The target is a TerB family tellurite resistance protein from a Saprospirales bacterium.

Target sequence: MKDNLSFDEFICITLLYAANANEEFTPKEKATIIKSVSITTYEKIYAIFDKMSDFEALETIMAYKGIHYPTSDRKQEVLDKIESIFKVDNAYDIVEKEIFHFLEKLL

Starting nanobody, numbered sequentially like the target: QVQLQESGGGLVQAGGSLRLSCAASGSVDSIMAAGWYRQAPGKEREFVAAIILETITEYADSVKGRFTISRDNAKNTVYLQMNSLKPEDTAVYYCAVIVDQDYFTLYWGQGTQVTVSS

Computed backbone of the complex, before any changes:
């Protein structure tokens, strides 16, 4: 793990966590993440994320939130992106809403 | 504040079992997620198992089928049942818990030694 994740790298790991929390990571979700950060950032961070447990990813997100959220606008930007991931393939279901609320409070 | 107390470690022969406990006390509304890590001498800390919310469980490949994580919400306690123990499971085991207070906060235990003799 890099010692200092950039904001785009932090967004990438957060979106990857959200996309994988429902156990199905789809090509549409992958495309959405790449559009949000870049293919270069995605490839770098996916290699790291793929070796992490979900809990290790949460630990990382919690470690960087204070660095990257000096304002509520930046937090809302990340939350909006998470919600867009949950809406990409189908209806935003109860499990995904529970994960969104969990991440909203974690962030 | 919150304190974590790990227990259940010790010396056991290969093939044996131990159950680790991690009890959270203090200002704890609820445990949102918990994990177990381990660190052998001279090695980096590695992930073992986690439970996220109430039902989402994860295991490192090296422990799948042998270890089971569970929780008791009434006791604010997380358990790691370790079966079919091997000498390579020897390590200090740490619990890590994400607790719901005003904000989600991550706490670490002090560690408990597990030694598996051949």
């Amino acid at each position: 793990m890099k010692d200092n994740l950039s904001f785009d790298e932090f967004i990438c790991i957060t979106l990857l966590y959200a996309a994988n929390a429902n156990e199905e990571f789809t090509p549409k979700e992958k495309a959405t993440i790449i559009k949000s950060v870049s293919i270069t950032t995605y490839e770098k961070i996916y290699a790291i994320f793929d070796k992490m447990s979900d809990f290790e990813a949460l630990e990382t997100i919690m470690a960087y939130k204070g660095i990257h959220y000096p304002t509520s606008d930046r937090k809302q930007e990340v939350l909006d992106k998470i919600e867009s991931i949950f809406k990409v393939d189908n209806a935003y279901d109860i499990v995904e809403k529970e994960i969104f609320h969990f991440l909203e409070k974690l962030l | 504040q919150v304190q974590l107390q790990e227990s259940g470690g010790g010396l056991v022969q290969a093939g044996g079992s131990l159950r680790l406990s991690c009890a959270a006390s203090g200002s704890v509304d609820s445990i949102m997620a918990a994990g177990w890590y381990r660190q052998a001498p001279g090695k980096e800390r590695e992930f073992v198992a986690a439970i996220i919310l109430e039902t989402i469980t994860e295991y490192a490949d090296s422990v799948k089928g042998r270890f089971t994580i569970s929780r008791d919400n009434a006791k604010n306690t997380v358990y790691l049942q370790m079966n079919s123990l091997k000498p390579e499971d020897t390590a200090v085991y740490y619990c890590a818990v994400i607790v719901d207070q005003d904000y989600f906060t991550l706490y670490w235990g002090q560690g408990t030694q597990v030694t598996v003799s051949s």

All structures and binding effects here are predicted by computation, and none has been measured.

## Mutant 1: Phe104Ser and Thr105Ser

In the binder's CDR3 loop, Phe104 rests against target Phe102, Lys105 and Leu106, while Thr105 grazes target Met62. Does changing both to serine reduce predicted affinity?

Result: No, it raises it, and this becomes the working design. Ser104 only brushes target Met62 and Lys65, and Ser105 still grazes Met62. Binder Leu53 and Ile56 now reach target Ile99. Removing the ring may let the binder settle differently, though neither mutation can be credited alone.

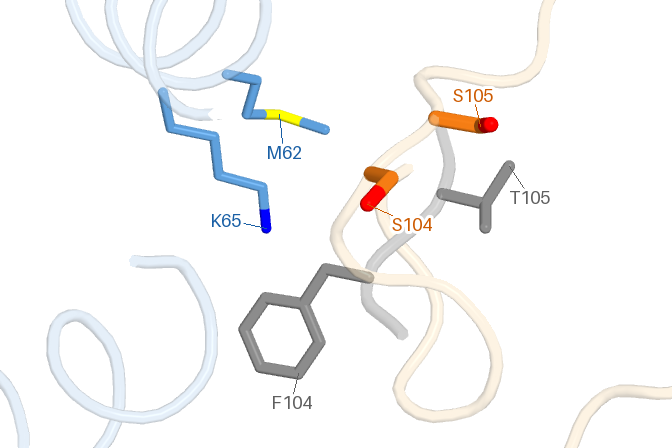
Phe104Ser and Thr105Ser near target Met62 and Lys65, with the old binder laid onto the new pose, old side chains gray, new ones orange and target residues blue. In every panel, a dashed line is a polar contact in that particular model; the description keeps to bonds found in a majority of the models.

## Mutant 2: Leu106Met

Binder Leu106, in CDR3, lies against target Phe55 and Glu59. Is the methionine mutant predicted to hold on as well as before?

Result: Yes, about as well, so the working design stays. Methionine keeps those contacts and adds target Met62. One sizeable hydrophobic side chain seems able to stand in for another here.

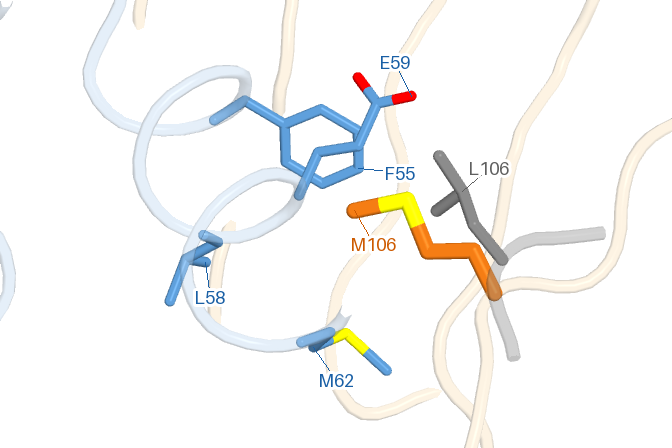
Leu106Met with target Phe55, Leu58, Glu59 and Met62.

## Mutant 3: Ile52Asn and Ser104Arg

Binder Ile52, in CDR2, nestles against target Tyr17 and Leu58, and Ser104 skims target Met62 and Lys65. Do asparagine and arginine in their places strengthen predicted binding?

Result: No, it weakens greatly, and the pair is dropped. No reliable bound structure emerges. Asparagine puts a polar group on a hydrophobic patch, and arginine adds bulk and positive charge near a lysine, so either could be responsible.

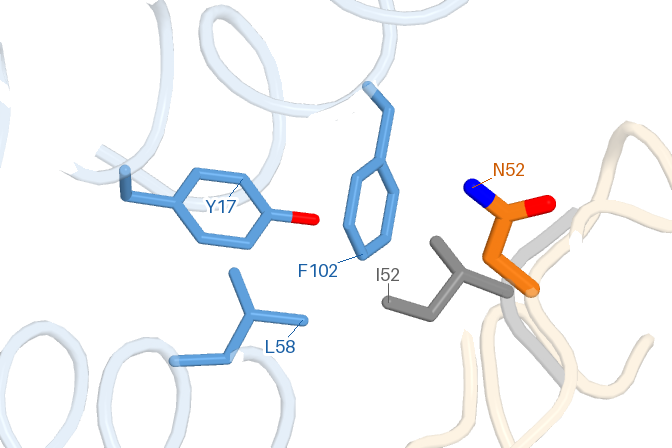
Ile52Asn with target Tyr17, Leu58 and Phe102, the mutant laid onto the earlier design's pose.

## Mutant 4: Glu58Thr

Binder Glu58, in CDR2, touches target Ser53 and Asp54 and hydrogen-bonds to the backbone of Asp54 and Phe55, while sitting near Asp54's like charge. Does predicted binding get worse or better with threonine?

Result: Worse, so glutamate stays. Thr58 makes only slight contact with Asp54, and the hydrogen bonds are gone. They apparently outweigh any repulsion between the acids.

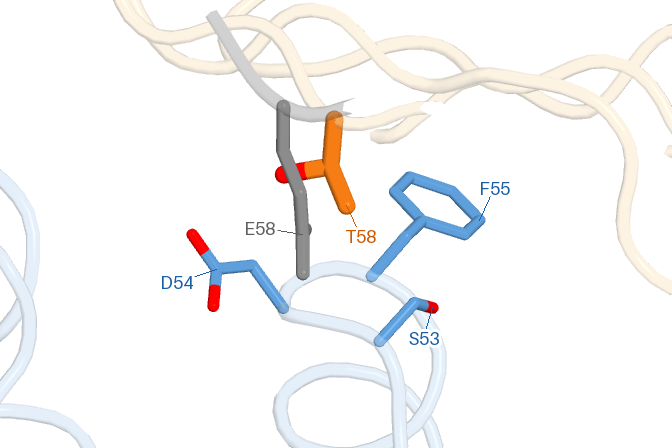
Glu58Thr with target Ser53, Asp54 and Phe55.

## Mutant 5: Ala50Thr and Glu58Tyr

Binder Ala50, in CDR2, sits against target Phe55, and Glu58 bonds to the backbone of target Asp54 and Phe55. Which is predicted to bind more strongly, this double mutant or the working design?

Result: The working design, which is kept. The mutant shifts on the target. Tyr58 bonds to the backbone of target Ala21 and touches Glu23, Thr50 only grazes Asp54 and Phe55, and binder Tyr37 loses its hydrogen bond to target Glu59. The new contacts seem a poor exchange for the old anchors.

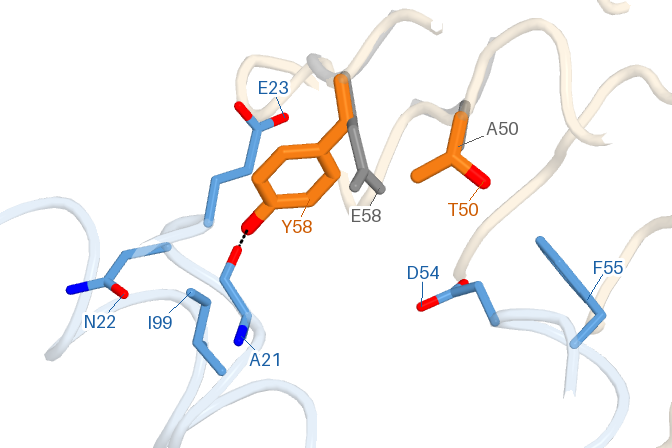
Glu58Tyr and Ala50Thr with target Ala21, Asn22, Glu23, Asp54, Phe55 and Ile99, the old binder laid onto the new pose.

## Mutant 6: Ser104Val

Binder Ser104 has only glancing contact with target Met62 and Lys65. Does valine reduce predicted affinity?

Result: No, it leaves it about the same, and serine stays. Val104 brushes the same residues plus target Lys105 and Leu106. With such light contact, either small side chain seems acceptable.

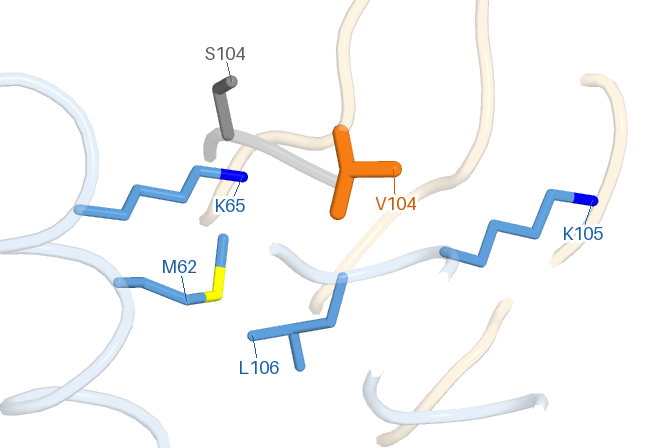
Ser104Val with target Met62, Lys65, Lys105 and Leu106.

## Mutant 7: Ile52Tyr

Binder Ile52 fits against target Tyr17 and Leu58. With tyrosine there, is the binder expected to hold on as well?

Result: No, far less well, and isoleucine is retained. Tyr52 keeps Tyr17 but loses Leu58. The site probably suits a compact hydrophobic side chain, which would also fit the outcome with asparagine.

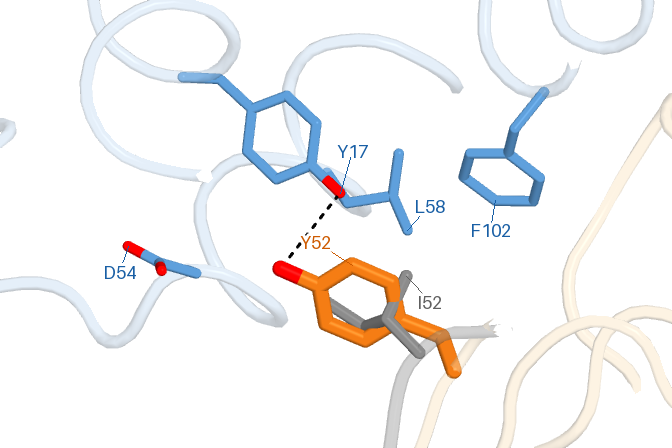
Ile52Tyr with target Tyr17, Asp54, Leu58 and Phe102.

## Mutant 8: Ile56Arg

Binder Ile56, in CDR2, leans on target Val95 and Ile99. Does arginine bring about stronger predicted binding?

Result: Yes, and this becomes the working design. Arg56 lies against target Ala21, hydrogen-bonds to its backbone and forms a salt bridge with target Asp54. Binder Met32 also gains target Lys105 and Leu106. Arginine's reach and charge likely repay the lost hydrophobic contacts.

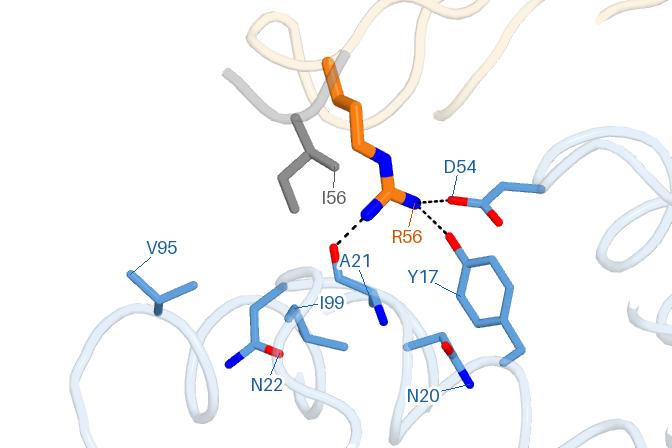
Ile56Arg with target Tyr17, Asn20, Ala21, Asn22, Asp54, Val95 and Ile99.

## Mutant 9: Met32Glu and Leu53Gly

Binder Met32, in CDR1, covers target Phe102, Lys105 and Leu106, and binder Leu53, in CDR2, also touches Phe102. Do glutamate and glycine make predicted binding worse or better?

Result: Worse, and both are discarded. Glu32 forms a salt bridge with Lys105, while Gly53 has no lasting contact. The charge pair probably cannot make up for uncovering Phe102.

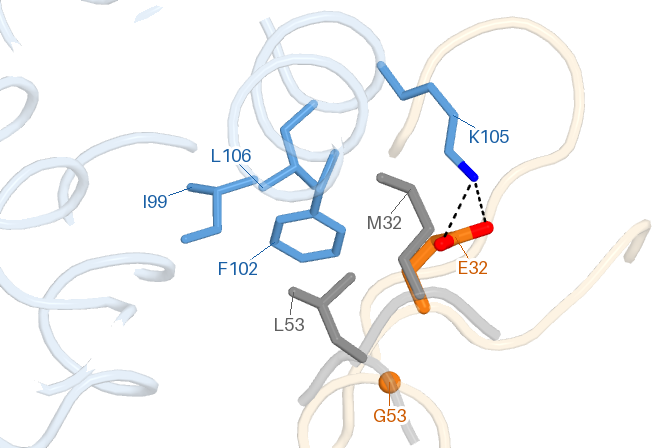
Met32Glu and Leu53Gly with target Ile99, Phe102, Lys105 and Leu106.

## Mutant 10: Ser105Asp and Leu106Val

Binder Ser105 grazes target Met62, and binder Leu106 now rests on target Glu59. Which has the higher predicted affinity, this mutant or the working design?

Result: The working design, so it stays. Asp105 still only grazes Met62, and Val106 trades Glu59 for Met62. Valine may be too short, or the added acid unwelcome near Glu59.

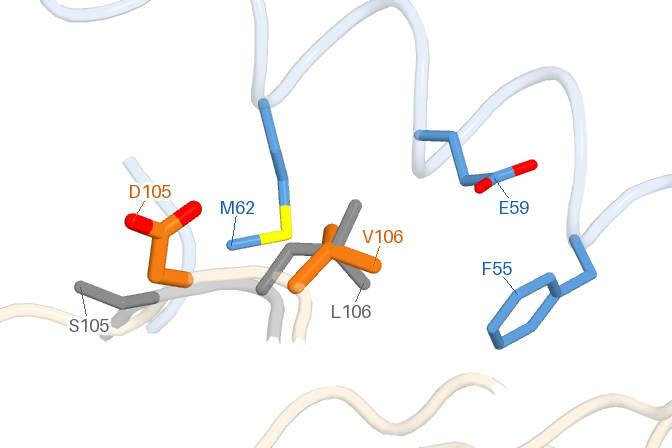
Leu106Val and Ser105Asp with target Phe55, Glu59 and Met62.

## Mutant 11: Gly35Trp and Arg56Tyr

Binder Gly35, in CDR1, just reaches target Phe55, while Arg56 engages target Ala21 and Asp54. Do tryptophan and tyrosine reduce predicted affinity?

Result: Yes, sharply, and neither is kept. No dependable pose is found. Tryptophan may crowd Phe55, and tyrosine cannot form arginine's salt bridge, but their effects cannot be separated.

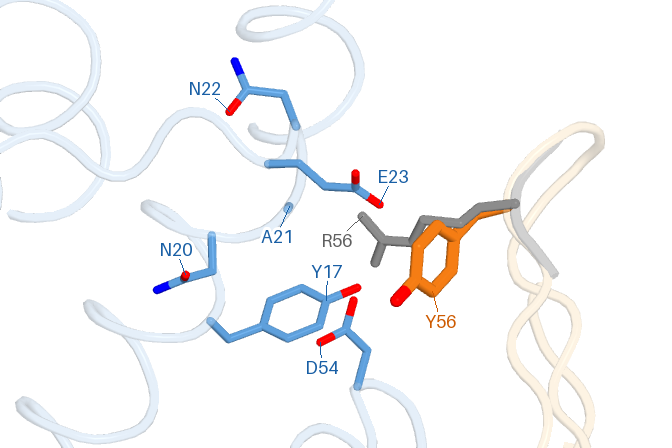
Arg56Tyr with target Tyr17, Asn20, Ala21, Asn22, Glu23 and Asp54, the mutant laid onto the earlier design's pose.

## Mutant 12: Ala96Trp

Binder Ala96, at the base of CDR3, touches target Phe55. Is the tryptophan mutant expected to grip as well as before?

Result: No, far less well, so alanine stays. The complex cannot be modelled with confidence. Small binder residues seem to leave a hollow for Phe55, which tryptophan would fill.

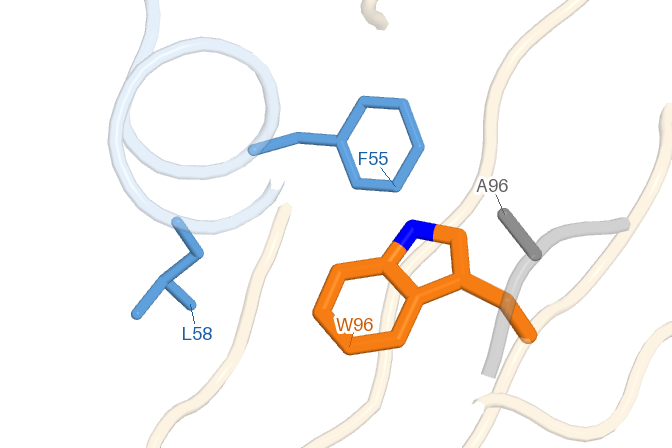
Ala96Trp with target Phe55 and Leu58.

## Mutant 13: Glu58Ser

Binder Glu58 still touches target Ser53 and bonds to the backbone of target Asp54 and Phe55. Does serine strengthen predicted binding?

Result: No, it weakens greatly, and glutamate remains. Ser58 merely brushes Asp54. Like threonine and tyrosine, it fails to reproduce those backbone bonds, which appear to need glutamate's length and carboxylate.

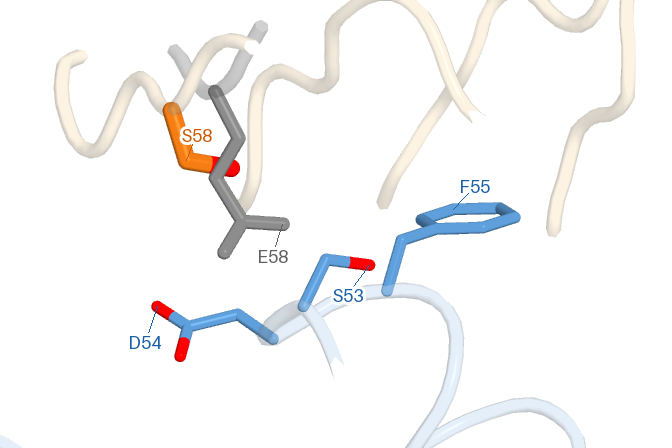
Glu58Ser with target Ser53, Asp54 and Phe55.

## Mutant 14: Ala34Arg and Leu106Ala

Binder Ala34, in CDR1, skims target Phe55, and binder Leu106 lies on target Glu59. Is predicted binding worse or better after these mutations?

Result: Much worse, and the pair is set aside. Arg34 still only skims Phe55, Ala106 hardly reaches Glu59, and binder Arg45 loses its salt bridge to Glu59. Shrinking position 106 may loosen this region, though arginine could also disturb the binder's fold.

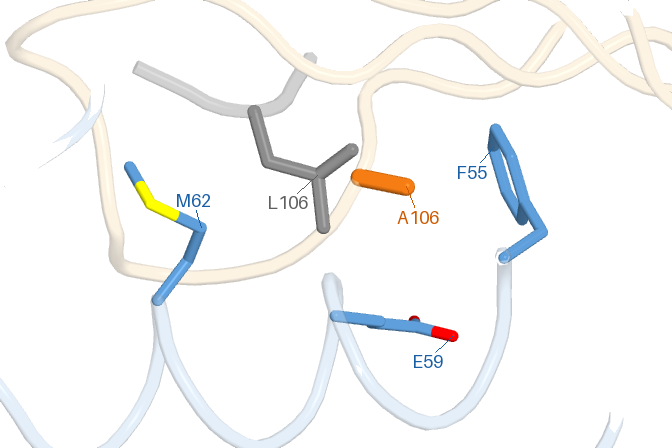
Leu106Ala with target Phe55, Glu59 and Met62.

## Mutant 15: Met32Asp and Ala33Val

Binder Met32 spans target Phe102, Lys105 and Leu106, and neighbouring Ala33 meets target Phe55. Which is predicted to bind more tightly, this mutant or the working design?

Result: The working design, which carries on. Val33 keeps Phe55 and adds Phe102, but Asp32 makes no stable contact, and binder Asp100 loses its salt bridge to target Lys105. An acid again seems a poor substitute for methionine, although valine may contribute.

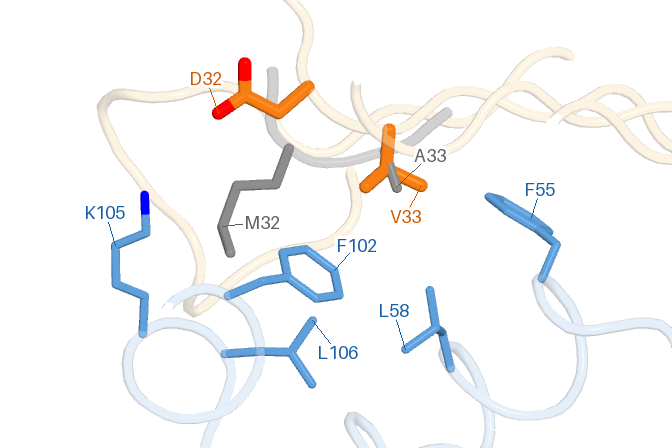
Ala33Val and Met32Asp with target Phe55, Leu58, Phe102, Lys105 and Leu106.

## Mutant 16: Met32Ile and Leu106His

Binder Met32 lies across target Phe102, Lys105 and Leu106, while the binder's own Leu106 contacts target Glu59. Do isoleucine and histidine reduce predicted affinity?

Result: Yes, by a wide margin, and both are dropped. Ile32 reaches only Phe102. His106 hydrogen-bonds to Glu59, but binder Arg45 and Trp108 lose their contacts with it. Isoleucine's shorter reach, histidine's disturbance of its neighbours, or both may be the cause.

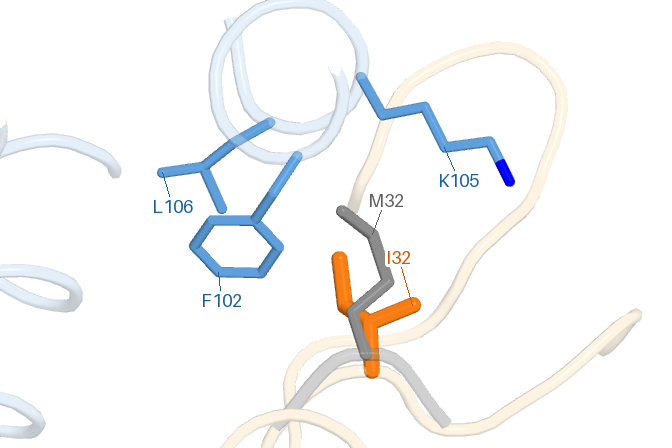
Met32Ile with target Phe102, Lys105 and Leu106.

## Mutant 17: Asp102Gly

Binder Asp102, in CDR3, has no persistent contact with the target. Is the glycine mutant predicted to hold on as well?

Result: Yes, and even better, making it the working design. Gly102 makes no steady contact either, so its own contacts do not explain the gain. Binder Ser104 gains hydrogen bonds to target Lys65 and the backbone of target Leu106, and binder Ile98 reaches that leucine, while some packing elsewhere is lost. Glycine's flexibility may let the loop settle more closely.

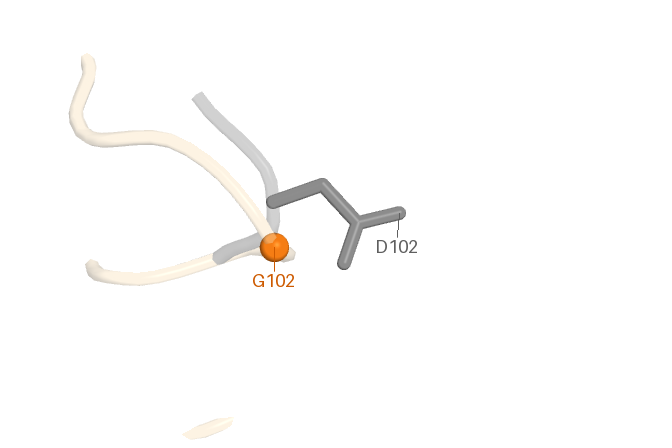
Asp102Gly, with no target residue close enough to be drawn.

## What this target wants

The best design carries Ile56Arg, Asp102Gly, Phe104Ser and Thr105Ser. Its interface is modelled with confidence, and it is predicted to bind far better than the starting nanobody.

Final sequence: QVQLQESGGGLVQAGGSLRLSCAASGSVDSIMAAGWYRQAPGKEREFVAAIILETRTEYADSVKGRFTISRDNAKNTVYLQMNSLKPEDTAVYYCAVIVDQGYSSLYWGQGTQVTVSS

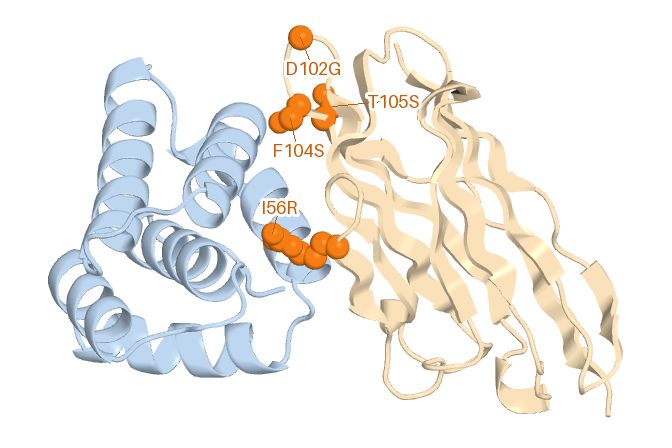
The whole final complex, with the target pale blue, the binder pale orange and side chains that differ from the start as orange spheres.

The predictions favor a snug hollow for target Phe55, lined by binder Ala33, Tyr37, Ala50, Ala96 and Ile98. They also favor hydrophobic cover for target Leu58 and Phe102: compact isoleucine at binder position 52, with Met32 and Leu53 alongside, although those last two were only changed in double mutants. Leucine or methionine suits binder position 106.

Among polar contacts, the predictions favor binder Glu58 for the backbone of target Asp54 and Phe55, and Arg56 for the backbone of target Ala21. Binder Tyr37 and Asp100 still pair with target Glu59 and Lys105, respectively. In the binder's CDR3, glycine at 102 and a small residue at 104 are preferred.

The predictions argue against bulk in the Phe55 hollow, tyrosine at binder position 52 and shortening Glu58. They also suggest caution about trading hydrophobic packing for a new salt bridge or hydrogen bond, which is expected to help with Arg56 but does not rescue the mutants carrying Glu32 or His106.